The binder covered a stretch of beta sheet on the putative pre-16S rRNA nuclease of Haemophilus influenzae, together with the adjoining loops and parts of the helices on either side. This surface mixed hydrophobic and polar side chains with charges of both signs. All structures and binding effects described here came from computation rather than experiment.

Target sequence: MGITALAFDFGTKSIGCAIGQSITGTAQALPAFKAQDGIPNWEAIEKCLKEWKPDVVIVGLPLNMDGTEQNLTLLARKFANRLQGRFGVNVHLQDERLTTTQARSEIFERGGFKALKKGKVDGISACLILESWFECTEY

Starting binder, a 74-residue minibinder: NRRKPYEQMTPAERRRYERRERRKRMIRRKARGFIKELKRMRARMYASGNIDELELKKIKVFIMMAKQRIKRLQ

Co-folded model of the target and the binder:
Amino acid sequence: MGITALAFDFGTKSIGCAIGQSITGTAQALPAFKAQDGIPNWEAIEKCLKEWKPDVVIVGLPLNMDGTEQNLTLLARKFANRLQGRFGVNVHLQDERLTTTQARSEIFERGGFKALKKGKVDGISACLILESWFECTEY
Amino acid sequence: NRRKPYEQMTPAERRRYERRERRKRMIRRKARGFIKELKRMRARMYASGNIDELELKKIKVFIMMAKQRIKRLQ
């Protein structure tokens, strides 16, 4: 029947969120979570997980383009570990450099230049992470 | 932007075109089957009288997403 997946675009001030289904390979943005120094309201995260009951959770891994890690990368890994530790969810990391040209074109077509502007980027980024994960993973 | 007619494509262009069309048909078929299953789940929920509002909300979102995918593929 396919799987339901929830993706997070980690950030220190905001964490983007998207829900998707592997059968269609598409994602829908959900409201972002506010964060302070990378720490969200964990009760809000738990409520989201209980609502959607995803089979897997995807966290974007923000590597430098040369593949090296940066401080944000380390914080994203810590966020993923906390999701697993607090809620027991099946977490996968998705290299954000793997966003395909096709996925970017489709998102751009849906929202145009305005969708890429500040304020809507978190939801779009989470969708790109999740759709890229579906493309990289066969189910 | 007009698509090149099939008869004017090179053999390589025809192979790429045919692969894309087969993939689109497969995805549409899977999405339609998924919509049917989601509708059956909803019908069973109503017939049983055991209504889970959260599950109904999820069913609605997934049906909408699947329908949009079908529309975008033709």
């Amino acid at each position: 029947m396919g799987i339901t997946a929830l993706a997070f675009d980690f950030g220190t001030k905001s964490i983007g969120c998207a829900i998707g289904q592997s059968i269609t390979g598409t994602a829908q943005a959900l409201p972002a979570f506010k964060a302070q120094d990378g720490i969200p309201n964990w009760e809000a995260i738990e409520k989201c997980l209980k609502e959607w009951k995803p089979d897997v959770v995807i966290v974007g891994l923000p590597l430098n383009m040369d593949g090296t890690e940066q401080n944000l990368t380390l914080l994203a890994r810590k966020f993923a570990n906390r999701l697993q530790g607090r809620f027991g969810v099946n977490v996968h990391l998705q290299d954000e450099r793997l966003t395909t040209t096709q996925a970017r074109s489709e998102i751009f077509e849906r929202g145009g230049f305005k969708a890429l502007k500040k304020g809507k980027v978190d939801g779009i980024s989470a969708c790109l992470i999740l759709e890229s994960w579906f493309e990289c993973t066969e189910y | 932007n007009r698509r090149k007619p099939y008869e004017q494509m090179t053999p390589a262009e025809r192979r790429r075109y045919e692969r894309r069309e087969r993939r689109k048909r497969m995805i549409r078929r899977k999405a339609r089957g998924f919509i049917k299953e989601l509708k059956r789940m909803r019908a069973r929920m109503y017939a049983s009288g055991n209504i889970d509002e959260l599950e109904l909300k999820k069913i609605k979102v997934f049906i909408m997403m699947a329908k949009q995918r079908i529309k975008r593929l033709q």

The binder met the target through two helices, chiefly the second. Each mutant was made from, and compared with, the best design so far, the incumbent. Below, substitutions always belong to the binder, and three-letter residue names belong to the target unless marked as the binder's.

The first mutant changed phenylalanine 62 to threonine and methionine 65 to glutamine, both in the second helix. The phenylalanine had packed against Thr4, Ile19, Gln21 and Trp52, and the methionine against Ala27 and Gln28. Computed binding went down sharply, and the binder could no longer be placed reliably. Smaller or more polar side chains probably covered the sheet poorly, though the two effects could not be separated.

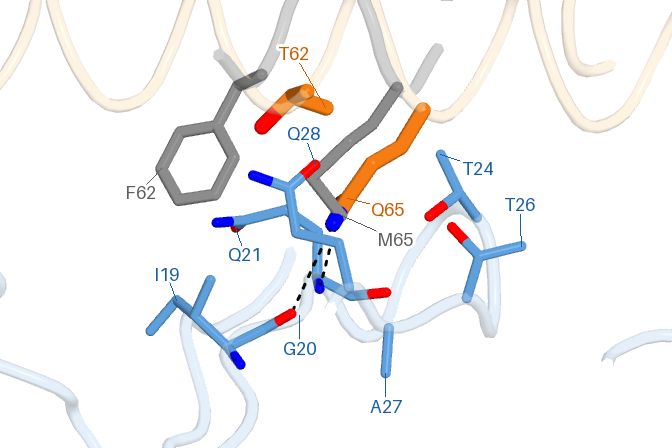
Phenylalanine 62 to threonine and methionine 65 to glutamine near Ile19, Gln21, Ala27 and Gln28, with old side chains gray, new ones orange and target residues blue. Only one of the repeated predictions is pictured each time, with dashes for its possible hydrogen bonds; the text goes by what most predictions agree on, which may be fewer bonds.

Next came lysine 30 to arginine, lysine 58 to arginine and arginine 72 to aspartate. Position 30, in the first helix, had grazed Ile23; position 58 had packed on Trp52 and hydrogen-bonded to its backbone; position 72 had lain against the like-charged Arg110. The mutant was predicted to bind more tightly and became the incumbent. Both new arginines kept the lysines' contacts, while the aspartate only brushed Arg110, so relief of charge repulsion was a plausible explanation.

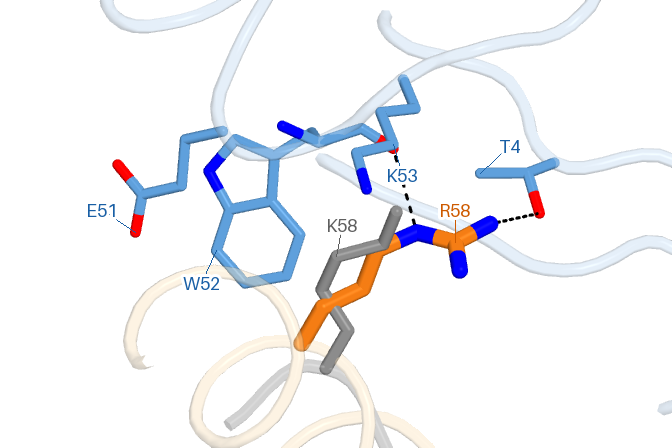
Lysine 58 to arginine, shown with Glu51, Trp52 and Lys53.

Arginine 30 to tyrosine and alanine 31 to serine, both at the edge of Ile23, were combined with phenylalanine 62 to tyrosine, on the sheet. The modelled interaction got much weaker. Tyrosine 62 packed on Trp52 but lacked the contacts with Thr4, Ile19 and Gln21, suggesting that this largely buried spot had no room or partner for a hydroxyl.

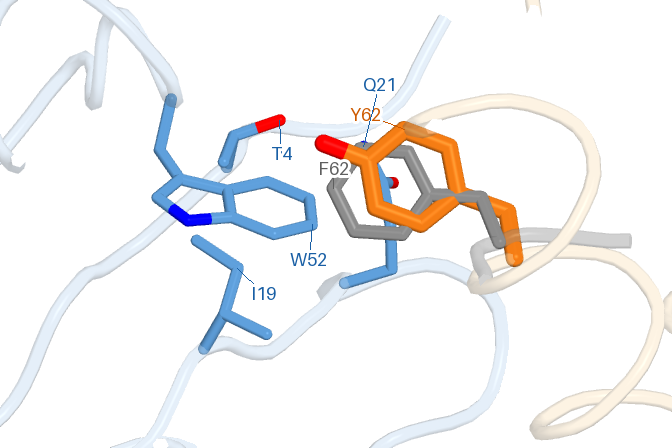
Phenylalanine 62 to tyrosine among Thr4, Ile19, Gln21 and Trp52.

Another mutant carried isoleucine 27 to threonine and arginine 69 to isoleucine. The old isoleucine had just reached Ile23, while the arginine had packed on Thr24 and Thr26 and hydrogen-bonded to the Thr24 backbone. This was a poorer predicted binder. Isoleucine 69 lay against Thr26 and Arg110 but could offer no side-chain hydrogen bond, which may have mattered. Packing on Met1 and Glu51 also slipped, although the binder's Arg23 gained a salt bridge with Glu106.

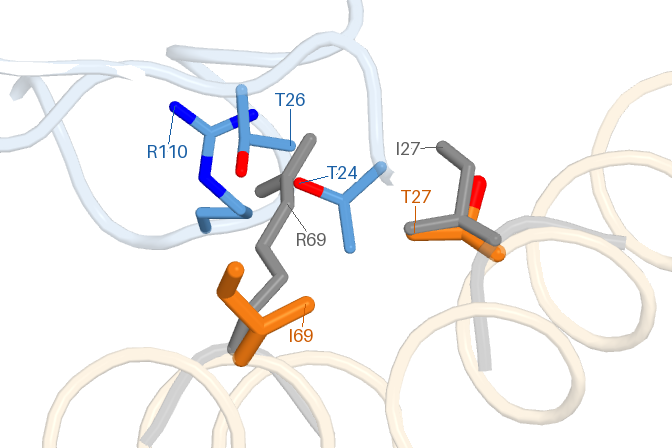
Arginine 69 to isoleucine and isoleucine 27 to threonine near Thr24, Thr26 and Arg110, with the old binder laid onto the new pose.

Lysine 57 to leucine, arginine 58 to histidine and alanine 66 to valine followed. These residues had supplied, respectively, a salt bridge to Glu51, the hold on Trp52 and a light touch on Thr24. The combination was predicted to weaken binding greatly and gave no dependable pose. Lost polar anchoring at the end of the target helix could have been responsible, as could crowding at position 66.

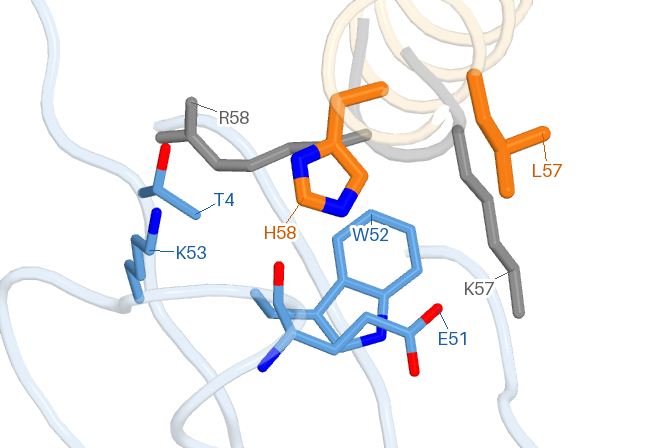
Lysine 57 to leucine and arginine 58 to histidine beside Glu51, Trp52 and Lys53.

Phenylalanine 34 to valine came with leucine 54 to glutamine. The ring had reached from the first helix to Met1, Gln21 and Ile23, and the leucine had rested on Glu51. Computed binding fell steeply. Valine kept Met1 and Ile23 but missed Gln21, as now did the binder's Phe62, and the glutamine found no lasting partner. Thinner packing at both sites was the likely cost.

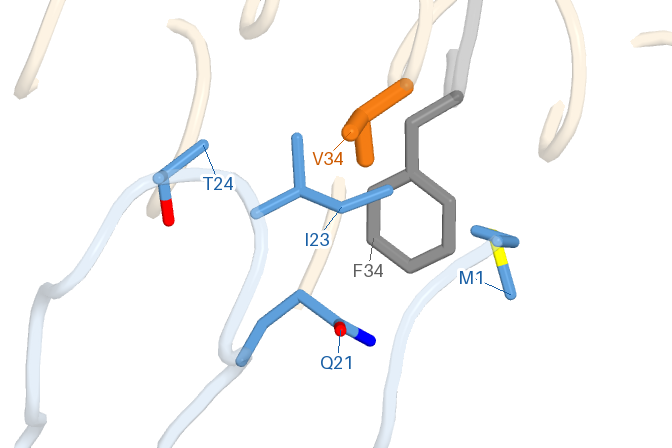
Phenylalanine 34 to valine, with Met1, Gln21, Ile23 and Thr24.

The next substitutions were arginine 30 to lysine, glutamate 55 to proline and valine 61 to phenylalanine, at positions that had grazed Ile23, paired with Lys53 and packed on Trp52. Together they were predicted to weaken binding. The new ring extended to Ile19 and Gln28, but the salt bridge to Lys53 was gone. Proline also lacks the backbone amide hydrogen used in helical hydrogen bonding, so its cost may have masked any benefit from the ring.

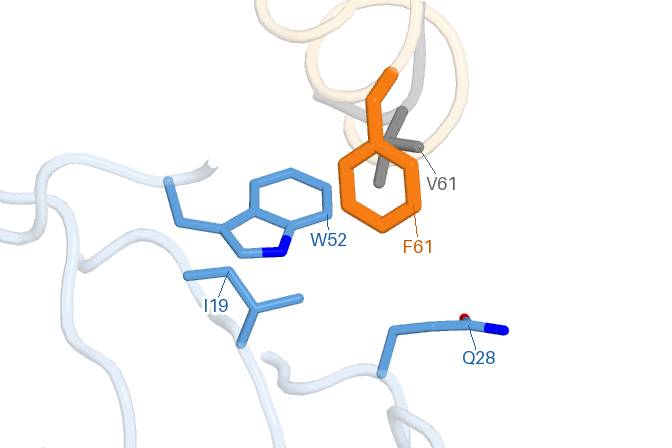
Valine 61 to phenylalanine near Ile19, Gln28 and Trp52.

Phenylalanine 34 to tyrosine, leucine 54 to phenylalanine and arginine 58 to lysine altered the contacts with Met1, Gln21 and Ile23, with Glu51, and with Trp52, respectively. Computed binding stayed about level, and the incumbent stood. The tyrosine hydrogen-bonded to Gln21, the phenylalanine reached Trp52, and the lysine bonded to the backbones of both Glu51 and Trp52. These gains were perhaps offset by lost packing on Met1, the lysine's closeness to Lys53 and the loss of the salt bridge from the binder's Lys57.

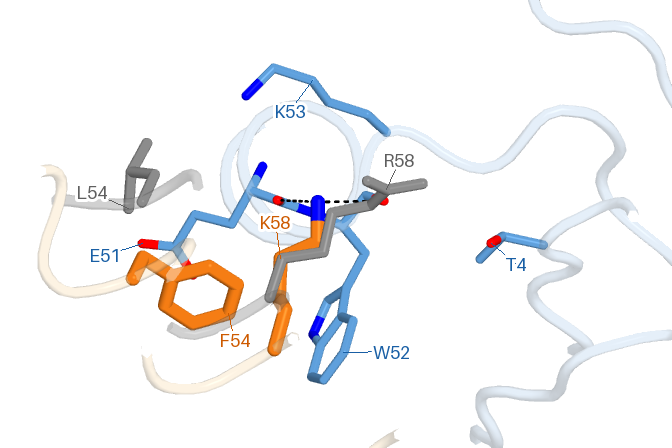
Arginine 58 to lysine and leucine 54 to phenylalanine around Glu51, Trp52 and Lys53.

Phenylalanine 62 to isoleucine and methionine 65 to alanine replaced the side chains lying on Thr4, Ile19 and Gln21 and on Ala27 and Gln28. The result was a far poorer predicted binder with no trustworthy pose. Both replacements were nonpolar, so the sheet apparently needed size and shape as well as hydrophobicity.

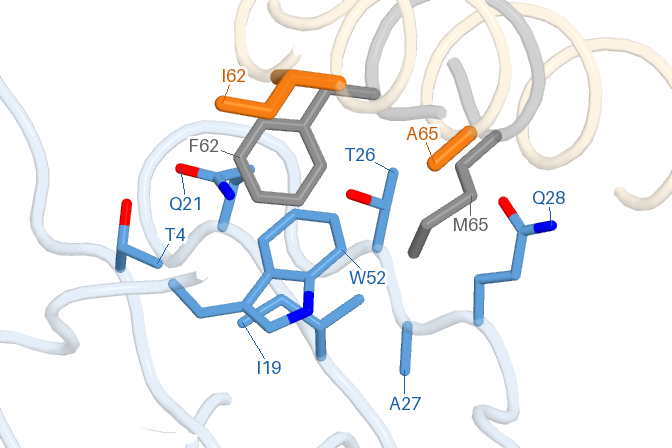
Phenylalanine 62 to isoleucine and methionine 65 to alanine over Thr4, Ile19, Gln21, Ala27 and Gln28.

Arginine 30 to tyrosine, at the margin of Ile23, was then paired with leucine 54 to arginine, where the leucine had packed on Glu51. The modelled interaction got weaker. The tyrosine still only skimmed Ile23, and the arginine brushed Lys50 and Glu51 without forming a salt bridge. Nonpolar packing seemed more useful there than a nominally complementary charge.

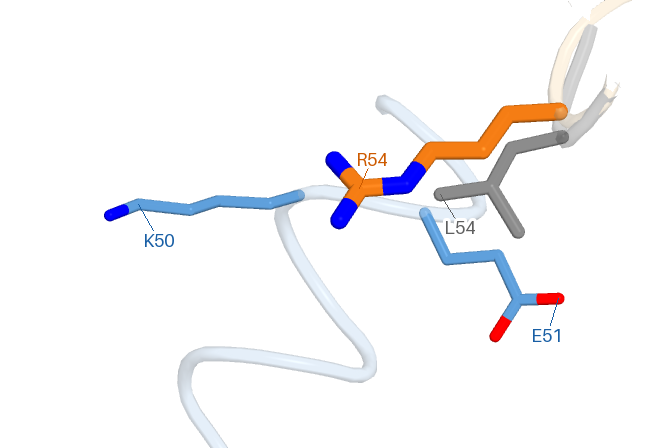
Leucine 54 to arginine beside Lys50 and Glu51.

Aspartate 52 to asparagine, in the binder's loop, accompanied alanine 66 to glutamine. The aspartate had formed a salt bridge with Lys53, and the alanine had sat just within reach of Thr24. Computed binding dropped a long way, leaving the pose uncertain. Neutralizing the charge may have hurt, but both mutants that enlarged position 66 had now lost their pose, hinting at a tight space.

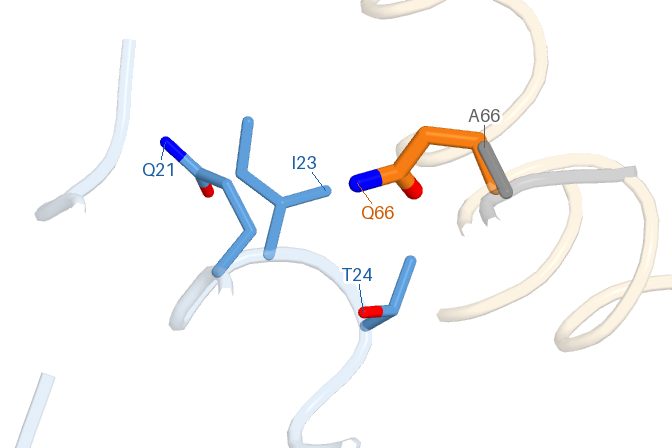
Alanine 66 to glutamine near Gln21, Ile23 and Thr24, with the mutant laid onto the earlier design's pose.

A chemically conservative set followed: phenylalanine 34 to leucine, lysine 57 to arginine and arginine 58 to lysine. The old residues had contacted Met1, Gln21 and Ile23, then Glu51, then Trp52. This mutant was predicted to bind more weakly. The leucine no longer touched Met1, and arginine 57 kept the salt bridge to Glu51 without packing against it, while position 58 held its contacts. These modest differences did not clearly explain the result.

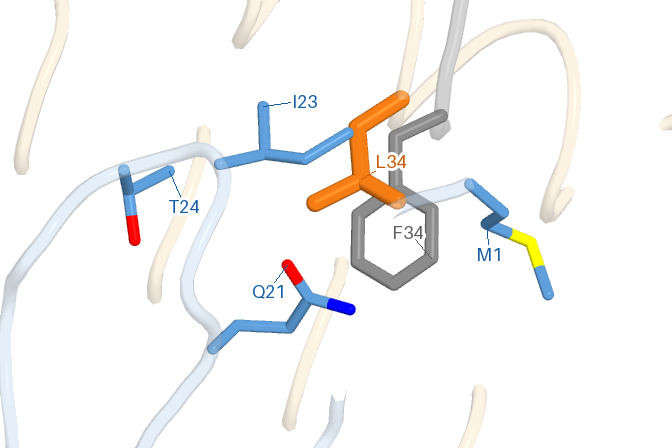
Phenylalanine 34 to leucine, shown with Met1, Gln21, Ile23 and Thr24.

Arginine 69 to serine and aspartate 72 to isoleucine changed the far end of the second helix, where the arginine had engaged Thr24 and Thr26 and the aspartate had grazed Arg110. Computed binding went down. The isoleucine packed on Arg110, but the serine merely rested on Thr24, without the hydrogen bond or the Thr26 contact. That loss at position 69 seemed the likelier cause.

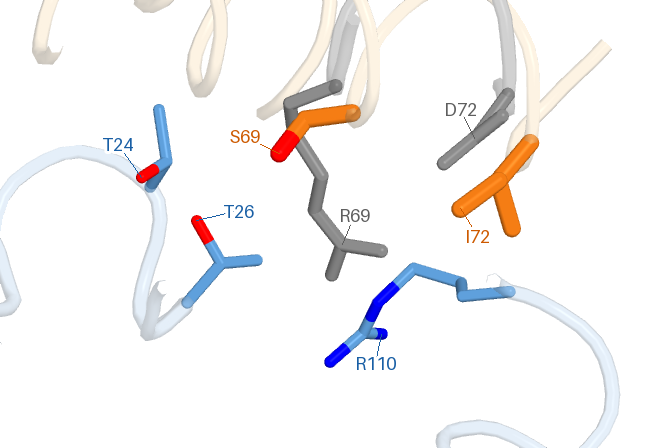
Arginine 69 to serine and aspartate 72 to isoleucine near Thr24, Thr26 and Arg110.

Phenylalanine 34 to leucine returned with arginine 40 to alanine and arginine 69 to aspartate. Position 34 had covered Met1, Gln21 and Ile23, position 40 had no regular partner, and position 69 had bonded to the Thr24 backbone. The modelled interaction weakened. The leucine kept the ring's partners and the aspartate hydrogen-bonded to Thr26, while elsewhere packing on Glu51 and Ala27 gave way to new contacts with Met1 and Ile19. No single culprit was evident.

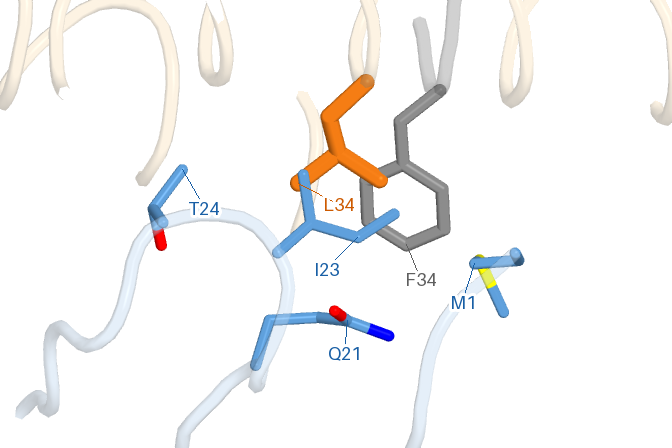
Phenylalanine 34 to leucine against Met1, Gln21 and Ile23.

Valine 61 to phenylalanine and arginine 69 to aspartate were then tried together, replacing a contact with Trp52 and the hold on Thr24 and Thr26. The pair was predicted to strengthen binding and was carried into a new incumbent. The ring spanned Ile19, Gln28 and Trp52, while the aspartate hydrogen-bonded to Thr26 and formed a salt bridge with Lys114. The binder's Met65 also reached Thr26, and its Arg58 moved its backbone bond to Glu51. Broader packing and better charge matching probably contributed. Each substitution had appeared in a poorer mutant, so the accompanying changes evidently mattered.

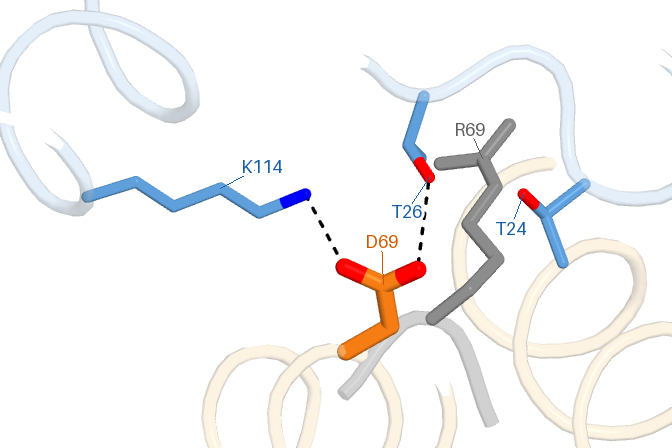
Arginine 69 to aspartate with Thr24, Thr26 and Lys114.

Phenylalanine 61 to asparagine, phenylalanine 62 to tyrosine and methionine 65 to glutamate replaced the cluster covering Trp52 and the sheet from Thr4 and Ile19 across to Gln28. The mutant was predicted to bind far more weakly, and no convincing pose emerged. Burying polar groups and a charge there would presumably have cost more in lost hydration than the surface could repay.

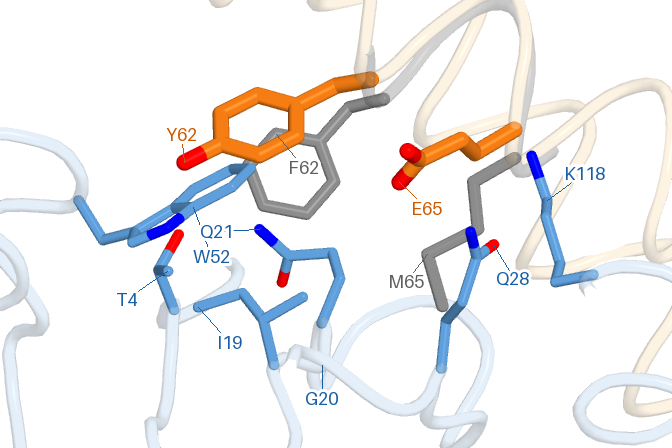
Phenylalanine 62 to tyrosine and methionine 65 to glutamate near Thr4, Ile19, Gln21, Gln28 and Trp52, with the mutant laid onto the earlier design's pose.

In the first helix came arginine 16 to serine, arginine 19 to threonine and arginine 23 to phenylalanine. The first had packed on Gln102, the second had skimmed it, and the third had paired with Glu135. Computed binding declined. The pose shifted, with the phenylalanine settling on Arg104 and Ile107 and the binder's Arg20 and Lys24 also meeting Ile107. This packing apparently did not make up for removing positive charge from an acidic patch.

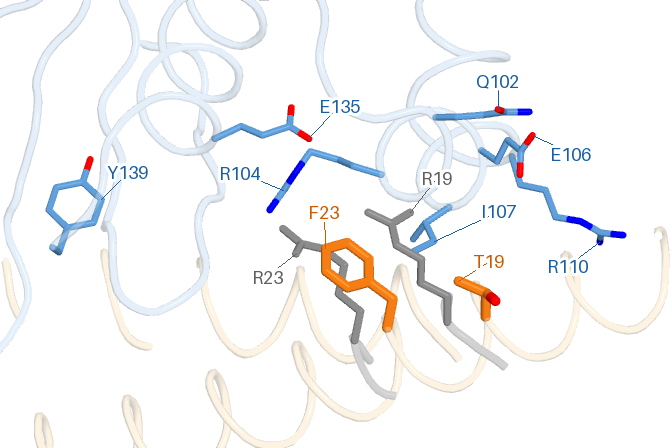
Arginine 23 to phenylalanine and arginine 19 to threonine near Gln102, Arg104, Ile107 and Glu135.

Phenylalanine 34 to leucine was next combined with lysine 57 to histidine and aspartate 72 to isoleucine. In the incumbent, the ring had packed on Gln21 and Ile23, the lysine had paired with Glu51, and the aspartate had touched Phe113 and paired with Lys117. Computed binding went up, and this mutant took over as the incumbent. The leucine preserved the ring's contacts, the isoleucine packed on Arg110, and the histidine hydrogen-bonded to Glu51 while packing on both it and Trp52. The histidine was an attractive explanation, since the other substitutions had occurred in poorer mutants, but it was never tested alone.

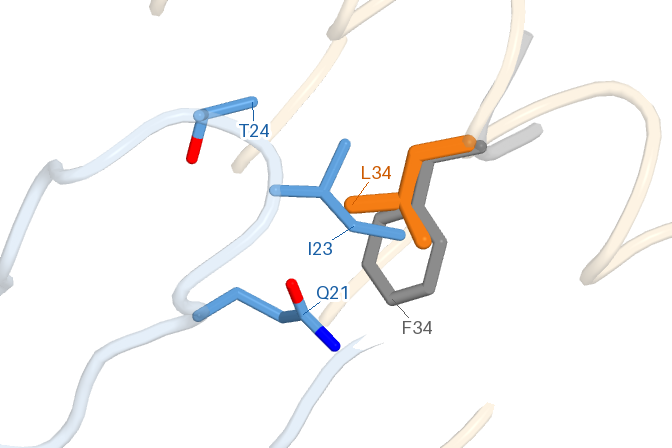
Phenylalanine 34 to leucine beside Gln21, Ile23 and Thr24.

Lysine 24 to arginine and glutamate 37 to methionine changed a residue with no persistent target contact and one that grazed Met1 and Ile23. The modelled interaction was essentially unchanged, and neither substitution was kept. The arginine only brushed Glu109 and the methionine Ile23, as might be expected of peripheral positions.

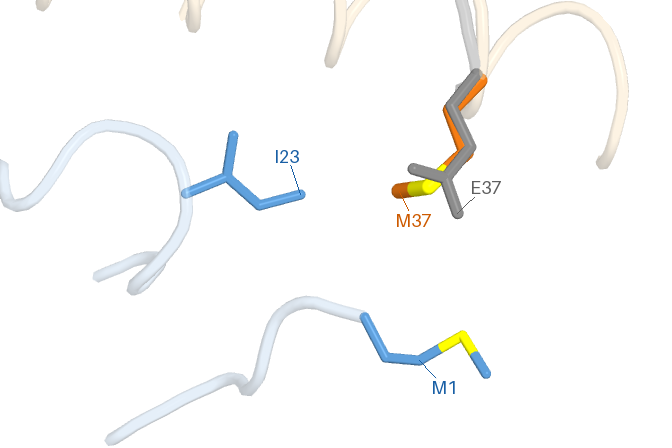
Glutamate 37 to methionine near Met1 and Ile23.

The best design overall was therefore that incumbent, a far better predicted binder than the starting sequence, with a confidently modelled interface. It differed from the start in the binder's Arg30, Leu34, His57, Arg58, Phe61, Asp69 and Ile72.

Final binder: NRRKPYEQMTPAERRRYERRERRKRMIRRRARGLIKELKRMRARMYASGNIDELELHRIKFFIMMAKQDIKILQ

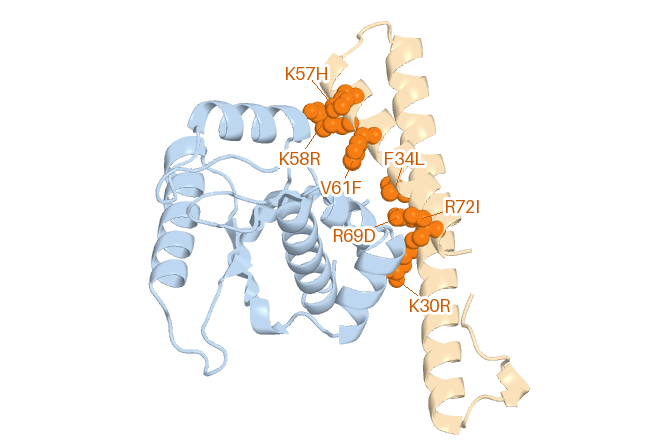
The whole final complex, with the target pale blue, the binder pale orange and the side chains that differ from the start as orange spheres.

Above all, the predictions favored large hydrophobic side chains over the target's sheet and Trp52. The binder's Phe62 covered Thr4, Ile19, Gln21 and Trp52, its Met65 lay along Thr26 to Gln28, and its Phe61 bridged Ile19, Gln28 and Trp52. Every mutant that replaced phenylalanine 62 fared much worse, even with tyrosine. Beside this core, position 34 accepted leucine or an aromatic ring against Gln21 and Ile23.

Around the rim, the predictions favored side chains that both packed and hydrogen-bonded: histidine 57 and arginine 58 at Glu51 and Trp52, and aspartate 69 at Thr26. Binder arginines 20 and 23 suited the acidic patch of Glu106, Glu109 and Glu135, while position 72 appeared to take isoleucine or aspartate more readily than a positive charge beside Arg110. The changes to avoid, with the caution that all were tested in combination, were shrinking the core or making it polar, enlarging alanine 66, putting valine at 34 or a polar residue at 54, and removing the acidic residues at 52 and 55 that paired with Lys53.